# Designing a nanobody against a DcrB-related protein

The target is a DcrB-related protein from Pectobacteriaceae, or possibly one domain of it: MSGYIDRQLDLMTQHFKGWKTQAREAIWLGNNILEGESLQASYIRDGQRIWQQQAVFALDSVQILVFTLSKTAAPSAADESRFNALLGSFTFNQ

The starting nanobody, numbered sequentially along its chain: QVQLQESGGGLVQPGGSLRLSCAASGDIFRFFLMGWYRQSPGKQRELVATIYFLGETDHVYSVKGRFTISRENAKNAWYLQMNSLKPEDTGVYYCHALDFDKRHSWGQGTQVTVSS

The predicted pose of the binder on its target:
Amino acid sequence: MSGYIDRQLDLMTQHFKGWKTQAREAIWLGNNILEGESLQASYIRDGQRIWQQQAVFALDSVQILVFTLSKTAAPSAADESRFNALLGSFTFNQ
Amino acid sequence: QVQLQESGGGLVQPGGSLRLSCAASGDIFRFFLMGWYRQSPGKQRELVATIYFLGETDHVYSVKGRFTISRENAKNAWYLQMNSLKPEDTGVYYCHALDFDKRHSWGQGTQVTVSS
């Protein structure tokens, strides 16, 4: 799990200007179904700072779920709550 | 390993349009970036356009405003819409992808010829 985020961050710093990692935290998908990692970061595009939030979960050794949200402004508390609610509502049927 | 296949190349007059397609044999969510390169005879392969996994796009200055890269995740494909074609756009166009493990994938190439 952390290896995936580390590989992504390596690529992002090589390809995106002004990359900054604001936070990396453990999170849960659904009602404690699967532990993963969240990433809050920003970078510069066309003179404008873009903020993104990601949540990454390994389903198995080859499959990964990634949820993302991107904005032209830093995420608010409401944005974070909405993102977390989306993750918490997830269920598997198979 | 994911295989890439281009289509849509051909012969076109200056000012014309073509749409290139790249079909992937697997899920393109695995790619950090997907793109198009081109190569004229006797020249090095050069980047034309890139779309990143979050949807951001880049185009080299010589094609900006004329070419647009896009993708269709459901079809495991990405595209290059080429408008206002010029003789200098002639070359073999390759689709390209870079996955999160830094592995590169390339198509076989499709010929685009813009004849005055």

All structures here are modelled, and every verdict on binding is a prediction drawn from them, not a measurement.

## The binding loops and the target's helix

What does p.Phe29Trp do in the binder's CDR1 loop? It is predicted to strengthen binding, making this mutant the running best, on which the next is built. Phe29 has no lasting contact, whereas Trp29 rests against target Val62 and Gln63. The larger ring's reach probably helps, although binder Phe32 loses target Phe16.

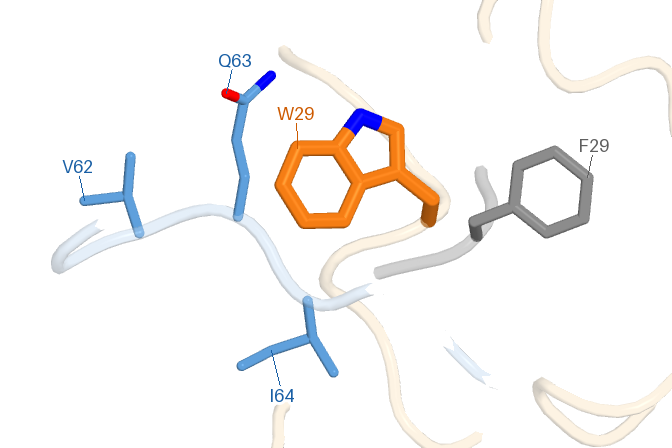
The p.Phe29Trp site with target Val62, Gln63 and Ile64, showing the old side chain gray, the new orange and the target blue. The close-ups each come from a single predicted structure, whose polar contacts are dashed; only those that persist from model to model count as bonds in the text.

How do p.Phe31Ile, p.Met34Val, p.Glu56Gln and p.Phe100Leu fare together? The mutant scores above the running best and replaces it. The pose shifts, and binder Ile31 and Leu100 gain backbone hydrogen bonds to target Gln8 and Arg7, respectively. Binder residue 56 trades a salt bridge with target Arg45 and a hydrogen bond to Tyr43 for contact with Met12 and a hydrogen bond to Gln52. Binder Val34 stays off the interface. No single mutation can take the credit.

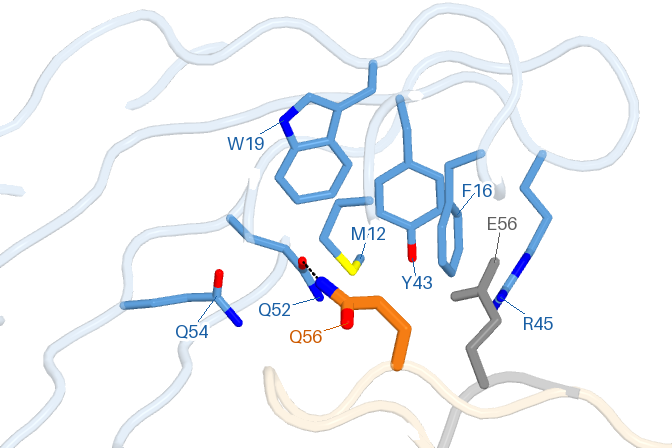
The p.Glu56Gln site among target Met12, Phe16, Tyr43, Arg45 and Gln52.

What about p.Ile31Thr with p.Phe32Ala? The pair is predicted to weaken binding and is dropped. Binder Thr31 keeps the backbone bond to target Gln8, but Ala32 only grazes the helix where Phe32 lies against target Leu11, Met12 and His15. A methyl group probably cannot replace that broad ring.

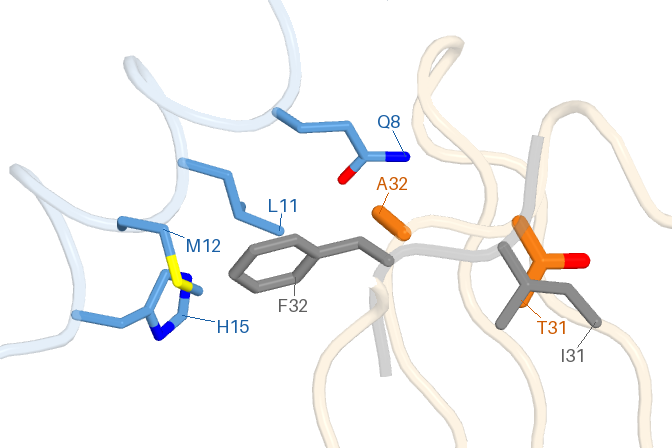
Mutations p.Phe32Ala and p.Ile31Thr beside target Gln8, Leu11, Met12 and His15.

Does p.Ile28Glu make a difference? This mutant is expected to be a stronger binder and becomes the running best. Binder residue 28 lets go of target Val62, and binder Trp29 loses target Ala58 and Ser61, so the contacts do not explain the gain.

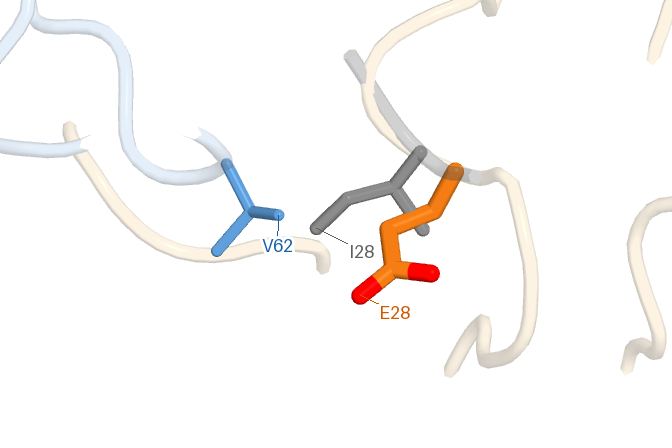
The p.Ile28Glu site near target Val62.

What follows from p.Arg30Ala, p.Ile31Thr, p.Leu98Asp and p.Asp101Glu? The mutant scores far below the running best. Binder Ala30 removes a positive charge near target Arg7, and binder Glu101 preserves the salt bridge to it. However, Thr31 loses the backbone bond to target Gln8, and Asp98 puts a charge in place of a hydrophobic residue. Either could contribute.

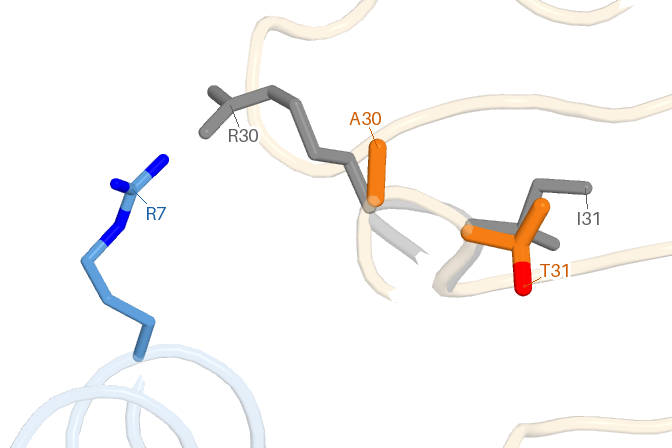
Mutations p.Arg30Ala and p.Ile31Thr with target Arg7.

## CDR2 and its neighbours across helix and strands

How does the binder respond to p.Leu54Gln and p.Asp58Trp? It is predicted to bind far worse. Binder Leu54 nestles against target Trp19 and Leu39, with backbone bonds to target Gln54 and Thr68. Its replacement hydrogen-bonds to target Gln52 and Gln54 and touches Met12, which may be poor compensation. Binder residue 58 only brushes target Arg45 in either form.

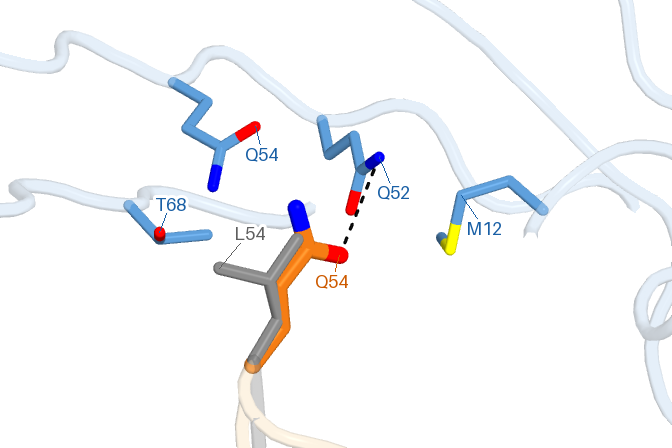
The p.Leu54Gln site with target Met12, Gln52, Gln54 and Thr68, the old binder overlaid on the new pose.

What happens with p.Trp29Ser and p.Phe53Ile? They are predicted to strengthen binding and are carried forward. Both smaller side chains touch less: Ser29 keeps target Val62, and Ile53 keeps target Gln8. Meanwhile, the binder's framework gains contacts, Ala74 with target Leu59 and Asn76 with the backbone of target Val62. Removing bulk may let it settle closer.

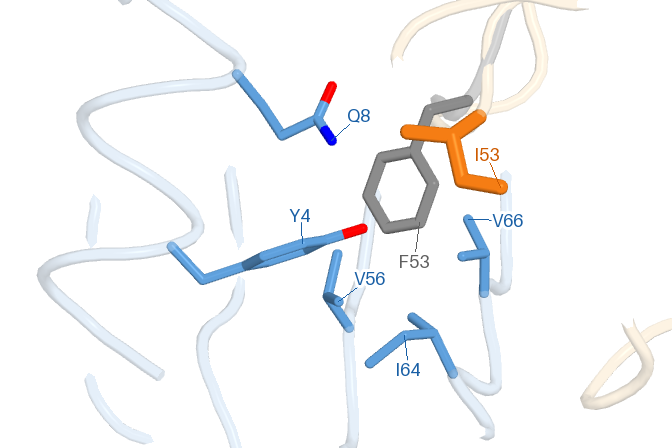
The p.Phe53Ile site with target Tyr4, Gln8, Val56, Ile64 and Val66.

Where do p.Glu28Ile, p.Ser29Phe, p.Asp99Thr and p.Leu100Phe lead? The mutant is expected to be a much weaker binder. Phe29 spreads over target Tyr4 and the loop around Val62, and binder Phe100 adds target Leu11. Yet binder Ala74 loses target Leu59, and binder Lys102 loses its hydrogen bond to target Gln14. The rings may win contacts at the expense of overall fit.

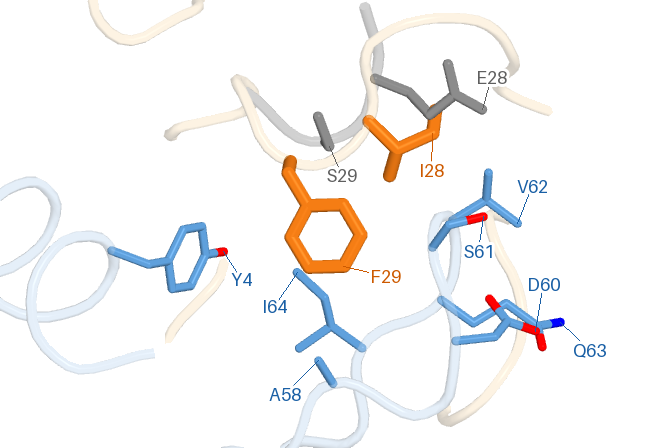
Mutations p.Ser29Phe and p.Glu28Ile near target Tyr4, Ser61, Val62 and Gln63.

Does p.Thr57Gln matter? Predicted binding is about unchanged, and Thr57 stays. Both residues hydrogen-bond to target Arg45 through their backbone, which plausibly makes the side chain less important.

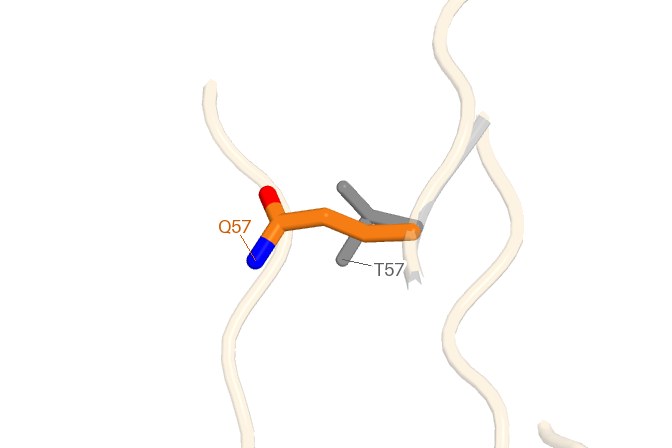
The p.Thr57Gln site, with no target residue near enough to draw.

And p.Ile31Asn? It scores far below the running best. The mutant cannot be placed reliably on the target, so its contacts are unknown. Although Ile31 bonds to target Gln8 through its backbone, here the side chain seems to matter, perhaps by shaping CDR1.

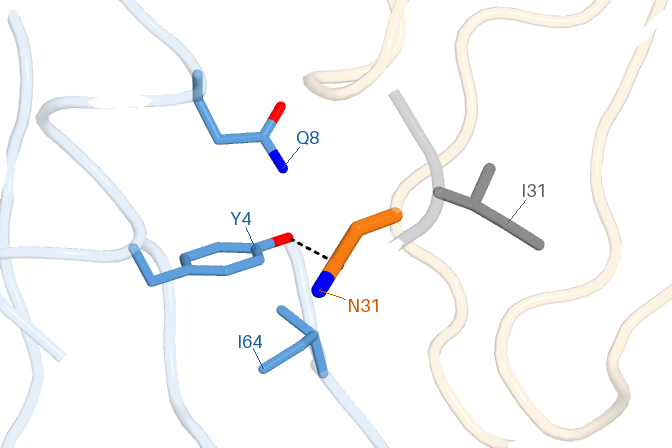
The p.Ile31Asn site with target Tyr4, Gln8 and Ile64.

What comes of pairing p.Glu28Ile with p.Leu100Tyr? The mutant is predicted to bind worse. Ile28 still touches target Val62, and Tyr100 adds target Leu11 to Tyr4, Arg7 and Gln8. But the framework loses its contacts with target Leu59 and Val62, which may outweigh that addition.

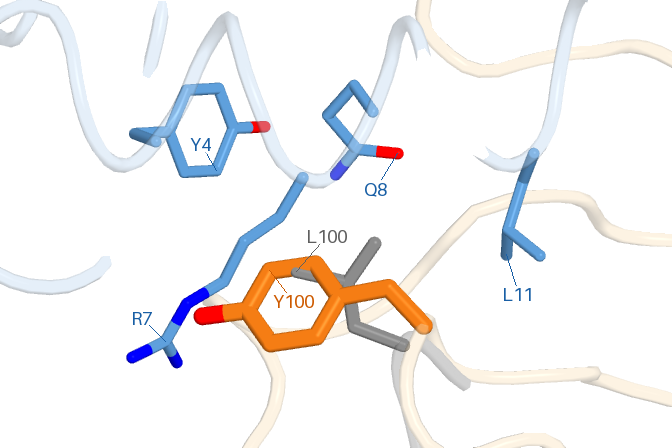
The p.Leu100Tyr site beside target Tyr4, Arg7, Gln8 and Leu11.

## The aromatic patch and the adjoining helix

How do p.Arg30Ser and p.Gln56Ile compare? The mutant scores above the running best and takes its place. Ser30 removes a like charge near target Arg7. Ile56 gives up the hydrogen bond to target Gln52 but lies against target Phe16, Tyr43 and now Trp19. Less repulsion and a better hydrophobic match are both plausible causes.

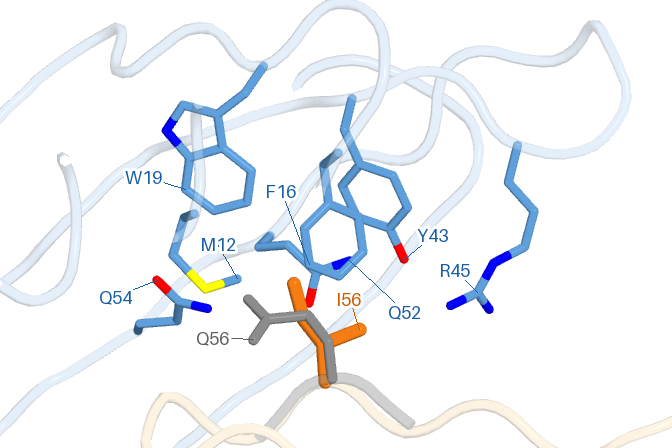
The p.Gln56Ile site among target Phe16, Trp19, Tyr43 and Gln52.

What does p.Phe32Leu do alone? It is predicted to weaken binding greatly. Leu32 keeps target Leu11 but exchanges Met12 and His15 for Arg7 and Gln8, while binder Ile53, Ala74 and Leu100 all lose contacts. Hydrophobicity alone seems insufficient here, and the flat ring's shape probably matters.

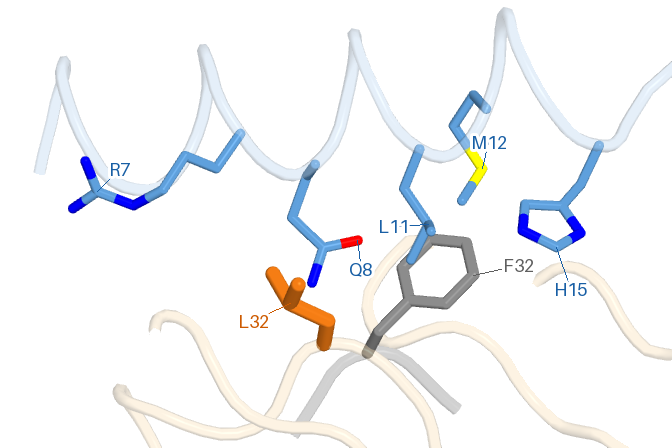
The p.Phe32Leu site with target Arg7, Gln8, Leu11, Met12 and His15.

What if p.Ile31Phe, p.Ile53Phe, p.Ile56Met and p.Leu100Phe arrive together? This mutant is expected to be a far weaker binder. The pose shifts, binder residues 31 and 100 lose their backbone bonds to the target helix, and Met56 misses target Trp19 and Gln52. Salt bridges form to target Arg45 and Asp10, but apparently cannot make up for those losses.

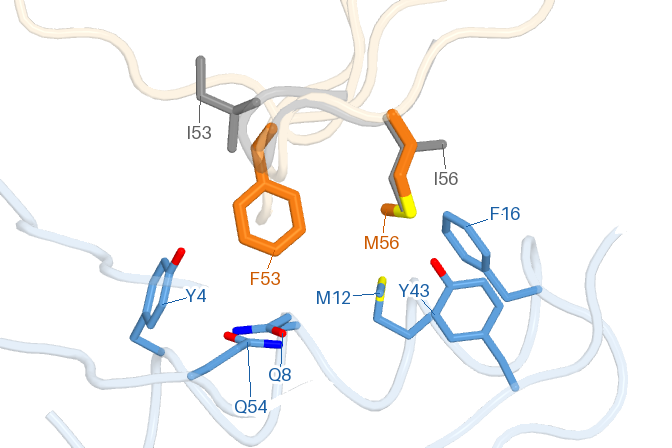
Mutations p.Ile56Met and p.Ile53Phe with target Gln8, Phe16 and Tyr43, the old binder overlaid on the new pose.

How about p.Ile53Phe with p.Ile56Gln? The pair scores below the running best. Phe53 reaches more of the target, including Tyr4, Val56 and Val66, and binder Gln56 regains its bond to target Gln52 but loses Trp19. Binder Ala74 again leaves target Leu59, consistent with bulk in the loops unsettling the framework.

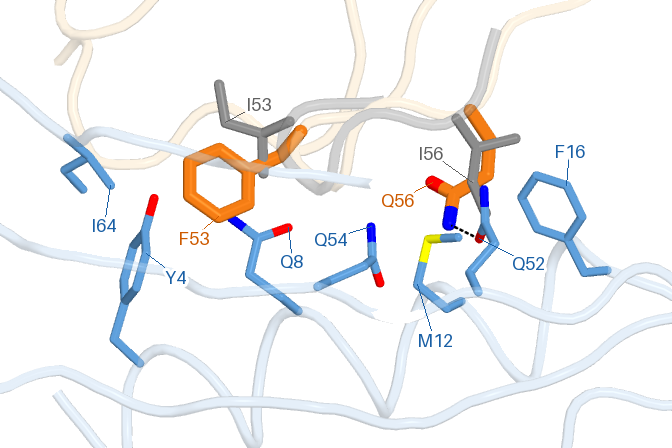
Mutations p.Ile56Gln and p.Ile53Phe with target Tyr4, Gln8, Phe16, Gln52 and Ile64.

What is the effect of p.Ile31Leu, p.Ile56Tyr, p.Leu100Arg and p.Asp101Ile? The mutant is predicted to bind much worse. Tyr56 covers more of the target, but Ile101 loses the salt bridge to target Arg7 just as binder Arg100 brings a positive charge near it. That looks unfavorable, though backbone bonds to target Thr68 and Ile64 also disappear.

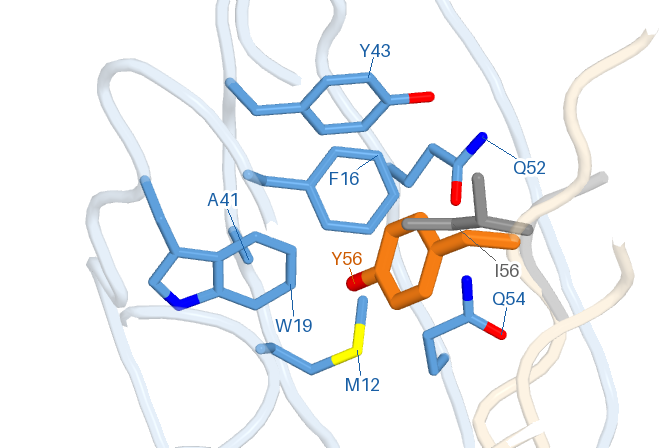
The p.Ile56Tyr site among target Met12, Phe16, Trp19, Tyr43, Gln52 and Gln54.

How does p.Phe32Tyr fare alongside p.Asp101Ser? The mutant scores far below the running best and has no dependable modelled position. Tyr32 adds a hydroxyl to a ring that faces target Leu11, Met12 and His15, while binder Ser101 lacks the charge to pair with target Arg7. Either might be responsible.

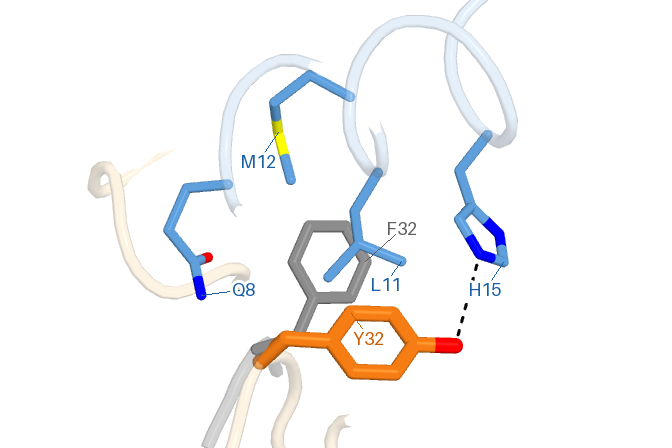
The p.Phe32Tyr site with target Gln8, Leu11, Met12 and His15.

## The whole interface

The overall best carries p.Ile28Glu, p.Phe29Ser, p.Arg30Ser, p.Phe31Ile, p.Met34Val, p.Phe53Ile, p.Glu56Ile and p.Phe100Leu. It is predicted to bind far better than the start, with a confidently modelled interface.

Its sequence: QVQLQESGGGLVQPGGSLRLSCAASGDESSIFLVGWYRQSPGKQRELVATIYILGITDHVYSVKGRFTISRENAKNAWYLQMNSLKPEDTGVYYCHALDLDKRHSWGQGTQVTVSS

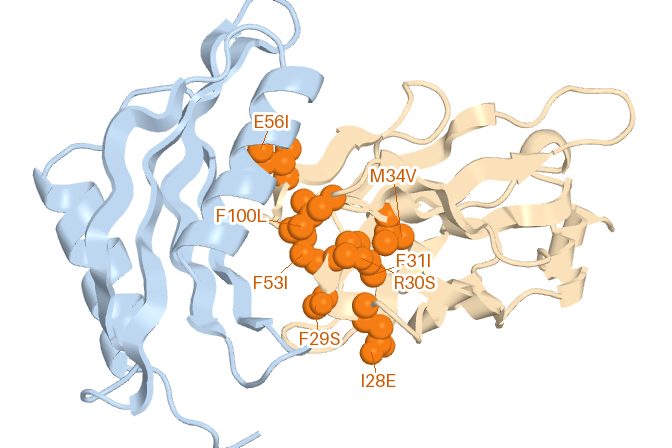
The final complex, target pale blue and binder pale orange, with side chains that differ from the start as orange spheres.

Along the target's helix, the predictions favor binder Phe32 against target Leu11, Met12 and His15, with binder Ile31 alongside. Single mutations support both choices, while the other side-chain preferences at the interface rest mostly on combined changes. Near target Arg7, the favored binder has Leu100, an acidic Asp101 and no arginine at 30 or 100.

In CDR2, the predictions favor aliphatic side chains: Ile53, Leu54 and, against target Phe16, Trp19 and Tyr43, Ile56. A small binder residue at 29, paired with Ile53, seems to help framework Arg71, Asn73, Ala74 and Asn76 lie along the target from Leu59 to Val66.

The changes to avoid are replacing binder Phe32, putting polar residues at 31 or 54, removing the charge at 101, and adding rings at 53 or 100. Larger side chains often touch more of this target in mutants that are nonetheless predicted to bind worse.